The target is a DUF7352 domain-containing protein from Desulfogranum: MKTIRKYHLQPNKHQTIKLPTGSRILGVDAKGEDTPVLWALVDPEKDTELKSLALYATGTELPDDPGHYLGSFQLFDGTLEFHAFEEQTLSTQE

The starting antibody Fv, numbered sequentially along each chain: VH: QVHLVQSGSELKKPGASVKVSCKASGYGIIVWTFKWVRQAPGQGLEWMGWIFIFDEEIAYAQGFTGRFVFSLDTSVDTAFLEISSLKTEDTGIYYCATYAVPNNDYIEDDDGGEYVWGRGTLVTVSS VL: QSVLTQPPSASGTPGQSVNISCSGSSSNIGAYYTYWYQQLPGTAPKLLIYRNDKRPSGVPDRFSGSKSDTSASLAISGLRSEDEADYYCATFDKTLIQYLFGGGTKLTVL

In silico complex, binder last:
Amino acid sequence: MKTIRKYHLQPNKHQTIKLPTGSRILGVDAKGEDTPVLWALVDPEKDTELKSLALYATGTELPDDPGHYLGSFQLFDGTLEFHAFEEQTLSTQE
Amino acid sequence: QVHLVQSGSELKKPGASVKVSCKASGYGIIVWTFKWVRQAPGQGLEWMGWIFIFDEEIAYAQGFTGRFVFSLDTSVDTAFLEISSLKTEDTGIYYCATYAVPNNDYIEDDDGGEYVWGRGTLVTVSS
Amino acid sequence: QSVLTQPPSASGTPGQSVNISCSGSSSNIGAYYTYWYQQLPGTAPKLLIYRNDKRPSGVPDRFSGSKSDTSASLAISGLRSEDEADYYCATFDKTLIQYLFGGGTKLTVL
């Protein structure tokens, strides 16, 4: 049975998150003033795998291919705005 | 339980420097910012600014853009406030503050976050 | 001089209600959330109200916040002697591009 789980984001540009295999990231939001979160549709009975994420502040330079867009969130009543991406890996090119 | 552990009281002469530390202590916690607040003796609270862990971006409040420097050591979850060329009017209690959440694999019923203030560091500047 | 104006003092008797006002402008309270802090004598400030009217875990429901236009109010019902403290409002100001504290209100419980 699938369910929706929430995960805290780390205050790092690049990070990994442990999700059950086959999970679908639904989006990001800020919960409370300083608590950005990610929602995912997960099957809790599946083993976990690592997903690579990147966060960018609005107006900063991004790589040419930043990956799959997950959404945006704001901190401090909109003073800061961030965008989240699921990063692509190059391992499939070996 | 999350704590902000601040360094001890300081007694300084005018013209010296001081560096106050503020360590976020607690097992498996996430913090995004450290905020700094000054309170002169018998006075109200003054917002000094904040530093973001993400890119170490700093926002100084008006009046704190000169002799005051915020910095981080993210390897030990510690923020620093350095005040150079100390003046007697710098005498006061310096607080750090944050919002800290547990670094769990996922969030169950609530985020478990806490609004946390340090106990303050008294800095006394006198001849 | 504080941009956010609070009365310098307030008083009440046990069991009564008091309101502490915080007057700002369209560049601060009118545009952003208001927060309230309590500072008991000799202690660090403690957050009472966040995002206008929400209480952190552990704050009794006799503390409530509200906001109308460019003013905010902290209400304390069922006043107790341990409520004797300094109270500060806080918000962001888009003109100054910084957070602000009000000047503080010393609450005396008689």
């Amino acid at each position: 049975m699938k369910t929706i789980r929430k995960y805290h984001l780390q205050p790092n540009k690049h990070q990994t998150i442990k999700l059950p295999t086959g999970s679908r990231i639904l989006g990001v939001d800020a919960k409370g003033e300083d608590t950005p979160v990610l929602w995912a549709l997960v099957d809790p009975e599946k083993d976990t795998e690592l997903k690579s994420l990147a966060l960018y502040a609005t107006g900063t330079e991004l790589p040419d291919d930043p990956g799959h867009y997950l959404g945006s969130f704001q901190l401090f009543d909109g003073t800061l705005e961030f965008h989240a991406f699921e990063e692509q890996t190059l391992s499939t090119q070996e | 339980q999350v704590h902000l552990v601040q360094s001890g009281s300081e007694l300084k002469k005018p013209g010296a420097s001081v560096k106050v530390s503020c360590k976020a202590s607690g097992y498996g916690i996430i913090v995004w910012t450290f905020k700094w607040v000054r309170q002169a003796p018998g006075q109200g609270l003054e917002w000094m600014g904040w530093i973001f862990i993400f890119d170490e971006e700093i926002a100084y409040a008006q009046g704190f853009t000169g002799r005051f420097v915020f910095s981080l050591d993210t390897s030990v979850d510690t923020a620093f406030l350095e005040i150079s060329s100390l003046k007697t009017e710098d005498t006061g209690i310096y607080y750090c503050a944050t919002y800290a959440v547990p670094n769990n694999d996922y969030i169950e019923d609530d985020d478990g976050g806490e609004y946390v203030w340090g106990r303050g560091t008294l800095v006394t500047v006198s001849s | 001089q504080s941009v956010l104006t609070q009365p310098p003092s307030a008083s009440g008797t046990p069991g009564q209600s008091v309101n502490i006002s915080c007057s700002g402008s369209s560049s601060n309270i009118g545009a952003y959330y208001t927060y309230w802090y309590q500072q008991l004598p000799g202690t660090a400030p403690k957050l009472l109200i966040y995002r206008n009217d929400k209480r952190p875990s552990g704050v009794p429901d006799r503390f409530s916040g509200s906001k109308s236009d460019t003013s905010a109010s902290l209400a304390i019902s069922g006043l107790r002697s341990e409520d004797e403290a300094d109270y500060y409002c806080a918000t962001f100001d888009k003109t100054l591009i910084q957070y602000l504290f009000g000047g503080g209100t010393k609450l005396t419980v008689l």

All structures and binding changes here are computational predictions, not measurements.

How does predicted affinity change with VH W32L/D105M?

Result: It falls sharply, so the starting design remains the reference. VH Trp32 hydrogen-bonds to the backbone of target Leu9 and nestles among Leu9, Gln10, Pro11, Pro36 and Leu55, whereas VH Asp105 only grazes target Tyr7 and Lys18. Losing the large ring is the likelier cause, but the substitutions come together and the candidate cannot be placed reliably on the target.

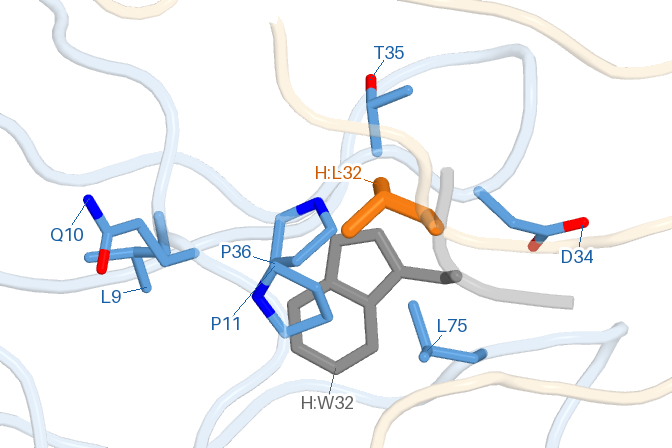
VH W32L near target Leu9, Pro11 and Pro36, with the old side chain gray, the new one orange and target residues blue. Only one of the repeated predictions is pictured each time, with dashes for its possible hydrogen bonds; the discussion ignores those that don't recur across predictions.

Does VH W32V/I107Q hurt predicted binding?

Result: Yes, severely, and again no trustworthy pose emerges. In the reference, VH Ile107 pairs backbones with target Lys6 and lies along Lys6, Tyr7 and His8. Polar glutamine may suit that strand poorly, though both candidates so far share the loss of VH Trp32.

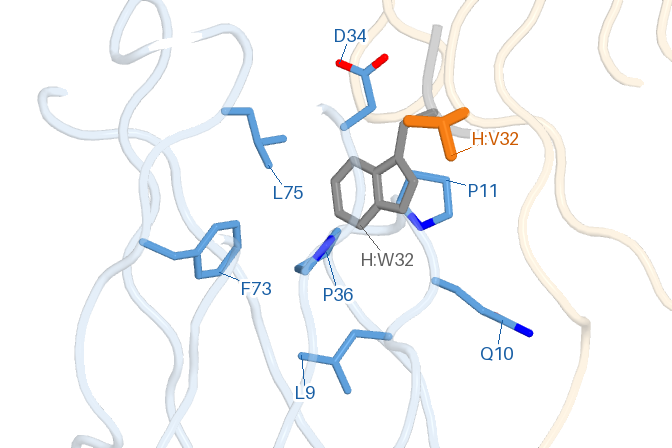
VH W32V near target Leu9, Pro11 and Pro36.

Any predicted binding penalty from VH Y106I?

Result: None, and no bonus either. VH Tyr106 rests against target Arg5 and Tyr7, while isoleucine finds no lasting contact. The backbone bond from VH Ile107 to target Lys6 also goes, as does VH Thr33's contact with target Phe76, so these interactions appear dispensable.

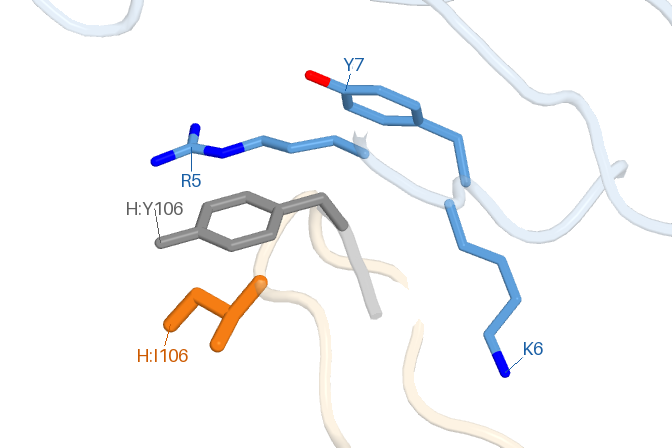
VH Y106I beside target Arg5, Lys6 and Tyr7.

Say the binder carries VH F54M/VL F92Q. Gain, loss, or no real change in predicted binding?

Result: No real change. VH Met54 keeps phenylalanine's contacts with target Pro11, Asn12, Leu55 and Phe82, dropping only Lys13. VL Gln92 trades a faint contact with target Thr79 for packing against Phe76. Flexible, hydrophobic methionine seems a fair stand-in, unless the two substitutions offset each other.

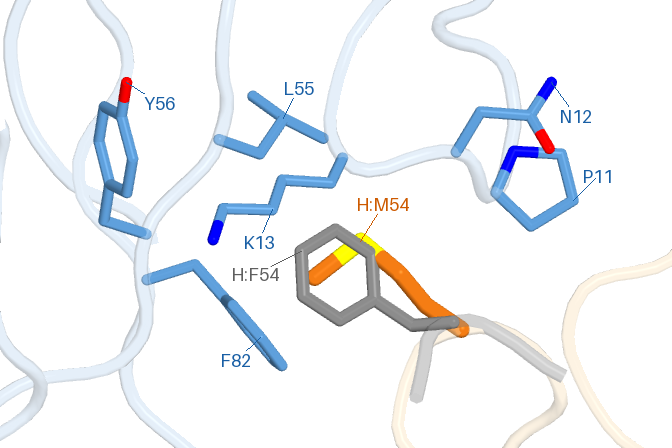
VH F54M among target Pro11, Asn12, Leu55 and Phe82.

Is predicted binding increased, decreased, or unchanged by VH I53V/VL Y32F?

Result: Increased, and this candidate becomes the reference. The smaller VH Val53 still meets target Pro11, and VL Phe32 still meets target Asp77 without the hydroxyl. Elsewhere, VH Tyr115 gains a hydrogen bond to target Glu33, while VH Trp32 loses touch with target Leu55. These shifts do not clearly explain the gain, and neither substitution can be credited alone.

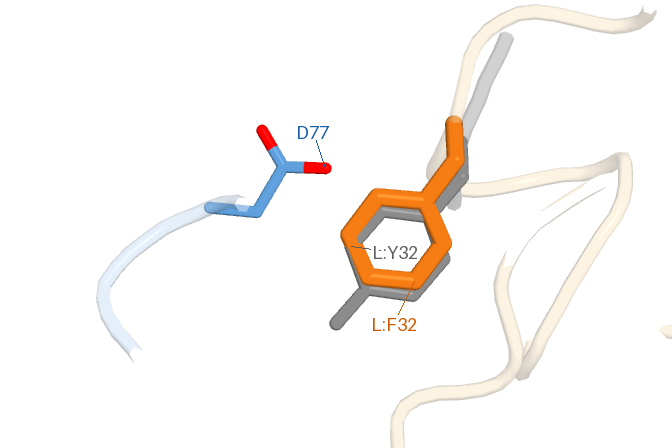
VL Y32F beside target Asp77, with the old binder laid onto the new pose.

Does the VH Y115S/VL F32H candidate gain or lose predicted affinity?

Result: Neither. Serine gives up VH Tyr115's hydrogen bond and packing with target Glu33, while VL His32 keeps the contact with target Asp77 and adds a hydrogen bond to it. The changes could cancel, or each could matter little.

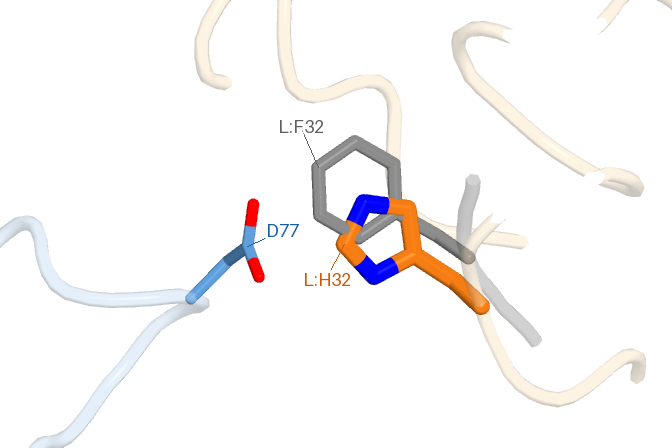
VL F32H beside target Asp77.

What happens to predicted affinity with VH V31I/Y115S?

Result: It holds steady. VH residue 31 only brushes target Pro11 as either valine or isoleucine, and VH Ser115 again lets go of target Glu33. VH Trp32 regains target Leu55 as VH Trp50 loses target Leu80, with no evident net effect.

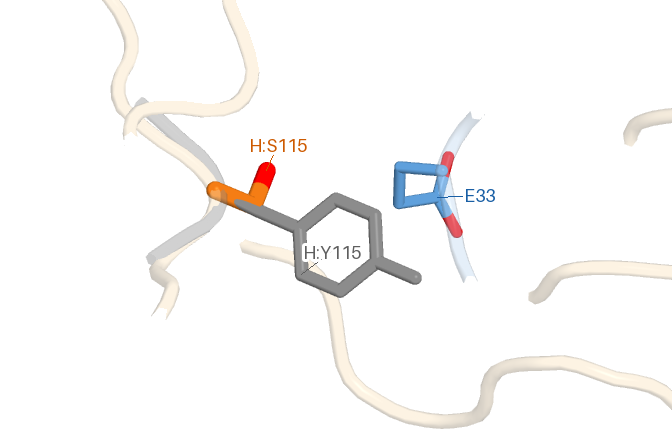
VH Y115S beside target Glu33.

Is VH V31F/F54W expected to hurt binding?

Result: Yes, predicted binding weakens. VH Phe31 remains at the fringe of target Pro11, and VH Trp54 reaches the same target residues as phenylalanine, but VH Trp50 loses target Leu80. That loss was tolerated in the previous candidate, so the contacts leave this result unexplained. Crowding by either larger ring is possible.

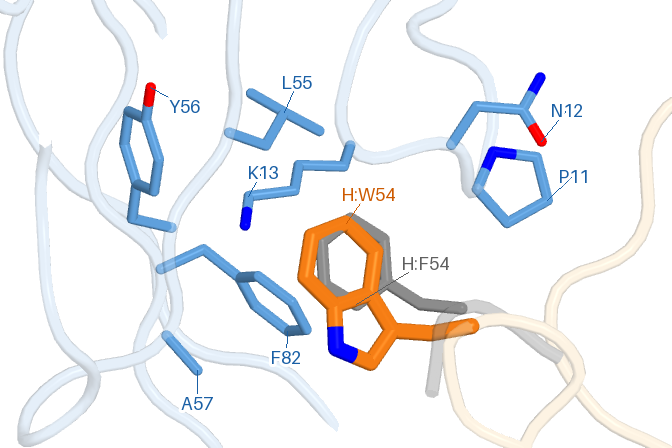
VH F54W among target Pro11, Lys13, Leu55 and Phe82.

Any modelled binding penalty from VH Y115S alone?

Result: None, nor any bonus. The short serine loses both the hydrogen bond and the packing with target Glu33. Tested in isolation, that interaction appears to add little, perhaps because water can satisfy the glutamate equally well.

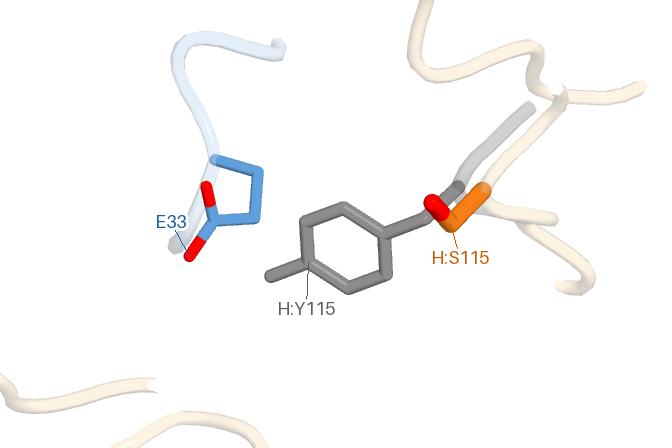
The single substitution VH Y115S near target Glu33.

Suppose VH I30R goes into the binder. Gain, loss, or no real change in predicted binding?

Result: A large loss. VH Ile30 leans on target Gln10; arginine keeps that contact, reaches Pro11 and hydrogen-bonds to Asn12. VH Trp32 regains target Leu55, but VH Val53 loses target Pro11 and VH Tyr115 loses its bond to target Glu33. Confining a long, charged side chain against this loop may cost more than its new contacts repay.

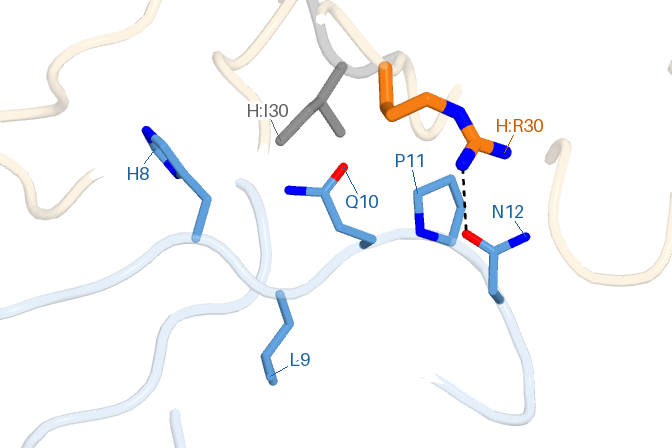
VH I30R along target Gln10, Pro11 and Asn12.

Does VH Y99E leave predicted binding increased, decreased, or unchanged?

Result: Decreased. VH Tyr99 lies against target Glu33 and Thr35. Glutamate keeps Thr35 and hydrogen-bonds to the backbones of target Glu33 and Asp34, while VH Lys35 gains a salt bridge to that aspartate. However, hydrogen bonds elsewhere to target His8 and Glu33 disappear, along with VH Trp50's contact with target Leu80. A negative charge so close to an acidic loop plausibly outweighs the new bonds.

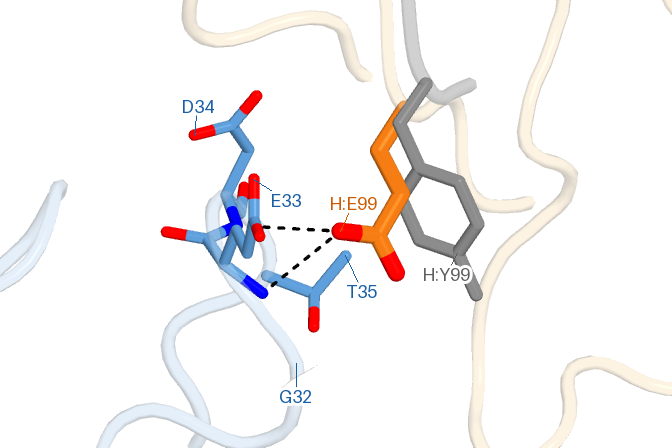
VH Y99E beside target Glu33, Asp34 and Thr35.

Does the VH G112D candidate gain or lose predicted affinity?

Result: It gains, and becomes the reference. Glycine makes no lasting target contact, whereas VH Asp112 hydrogen-bonds to target His8, replacing a bond from the VH Asp111 backbone. VH Asp110 also gains a salt bridge with target Lys6. An acidic side chain seems well matched to this strand's lysine and histidine.

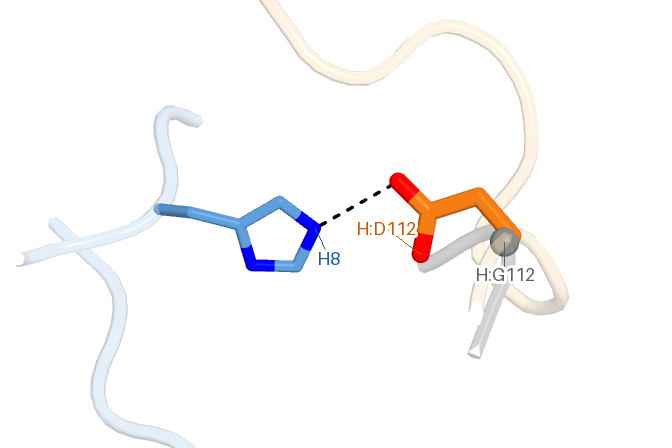
VH G112D beside target His8.

How does predicted affinity respond to VL Y35W?

Result: It stays level. VL Tyr35 hydrogen-bonds to target Glu33 in the starting design but only skims it in the reference. Tryptophan does no more, so its larger ring apparently finds nothing extra to grip.

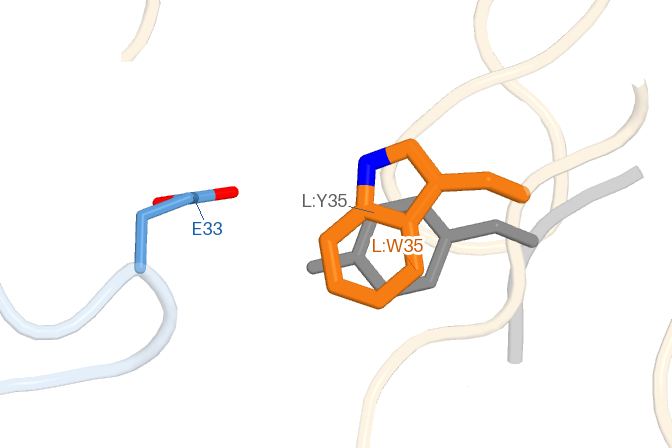
VL Y35W near target Glu33.

Does VH F52L hurt modelled binding?

Result: No, it helps, and this candidate becomes the reference. VH Phe52 contacts target Leu75, Leu80 and Phe82, while leucine retains only Phe82. Meanwhile VH Trp32 picks up target Leu55 and Leu75. The smaller hydrophobic side chain may let that tryptophan settle more fully into the nonpolar patch.

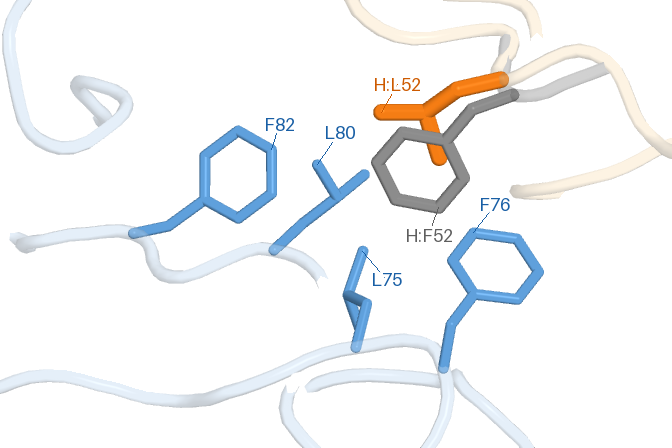
VH F52L near target Leu75, Leu80 and Phe82.

Any penalty in predicted binding from VH Y99F?

Result: None, but no benefit. VH Phe99 keeps target Thr35 and loses Glu33, while VL Ile97 gains contact with target Thr79. The hydroxyl appears unnecessary, which suggests that glutamate's earlier penalty comes from its charge or from losing the ring.

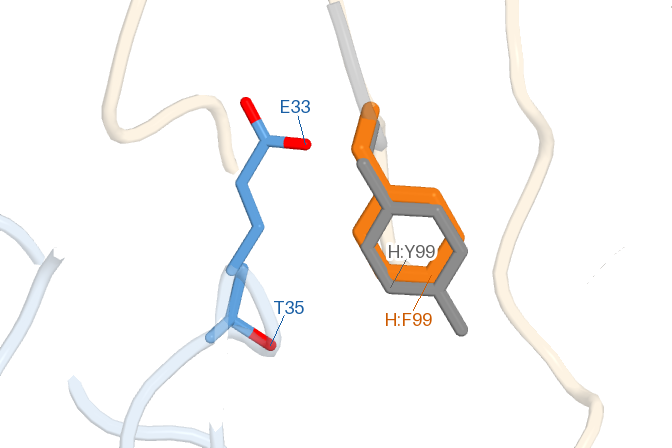
VH Y99F beside target Glu33 and Thr35.

Say the binder takes on VH W32Y/Y106W. Gain, loss, or no real change in predicted binding?

Result: Loss. VH Tyr32 keeps the hydrogen bond to the target Leu9 backbone and touches Pro11, Thr35 and Pro36, but no longer packs against Leu9, Gln10, Leu55 or Leu75. VH Trp106 preserves the contacts with target Arg5 and Tyr7, and other contacts rearrange around target His8, Gln10 and Thr35. The smaller ring at VH 32 is the likelier cause, though no candidate isolates it.

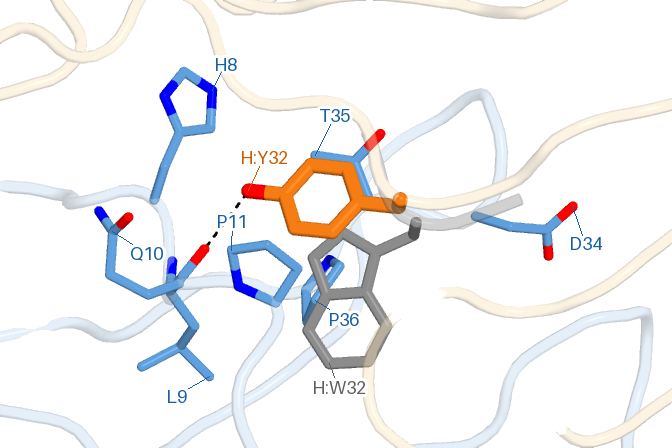
VH W32Y among target Leu9, Pro11, Thr35 and Pro36.

The best design overall carries VH F52L/I53V/G112D and VL Y32F, and is predicted to bind far better than the start, with a confidently modelled interface: VH: QVHLVQSGSELKKPGASVKVSCKASGYGIIVWTFKWVRQAPGQGLEWMGWILVFDEEIAYAQGFTGRFVFSLDTSVDTAFLEISSLKTEDTGIYYCATYAVPNNDYIEDDDDGEYVWGRGTLVTVSS VL: QSVLTQPPSASGTPGQSVNISCSGSSSNIGAFYTYWYQQLPGTAPKLLIYRNDKRPSGVPDRFSGSKSDTSASLAISGLRSEDEADYYCATFDKTLIQYLFGGGTKLTVL

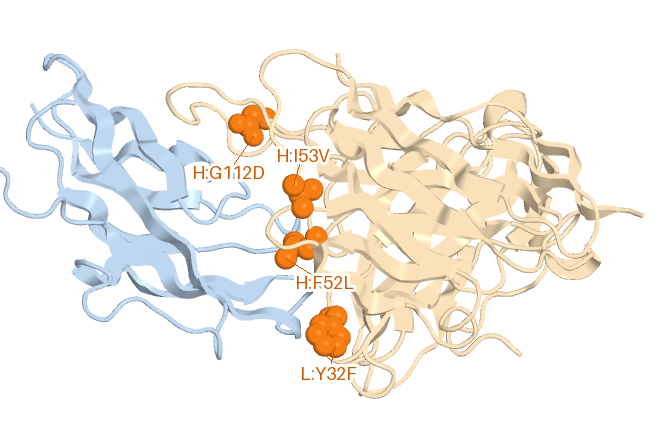
The final complex, with the target pale blue, the binder pale orange and side chains that differ from the start as orange spheres.

Against this target, the predictions favor a hydrophobic core covering target Pro11, Leu55, Leu75 and Phe82. Tryptophan at VH 32 appears central, combining a backbone hydrogen bond with broad packing; every candidate replacing it fares worse, though each has a second substitution. Around it, they favor leucine over phenylalanine at VH 52, and phenylalanine or possibly methionine at VH 54. VH Val53 and VL Phe32 are favored as a pair.

Beyond the core, the predictions favor matching local charge: aspartates at VH 110 and 112 facing target Lys6 and His8, and an uncharged aromatic ring at VH 99 beside the target's acidic loop. VH 106, VH 115 and VL 35 tolerate the substitutions tried alone there.

They argue against shrinking VH Trp32, placing arginine at VH 30 or glutamate at VH 99, and enlarging VH 31 and 54 together. Fit and chemical match appear to count for more than added contacts.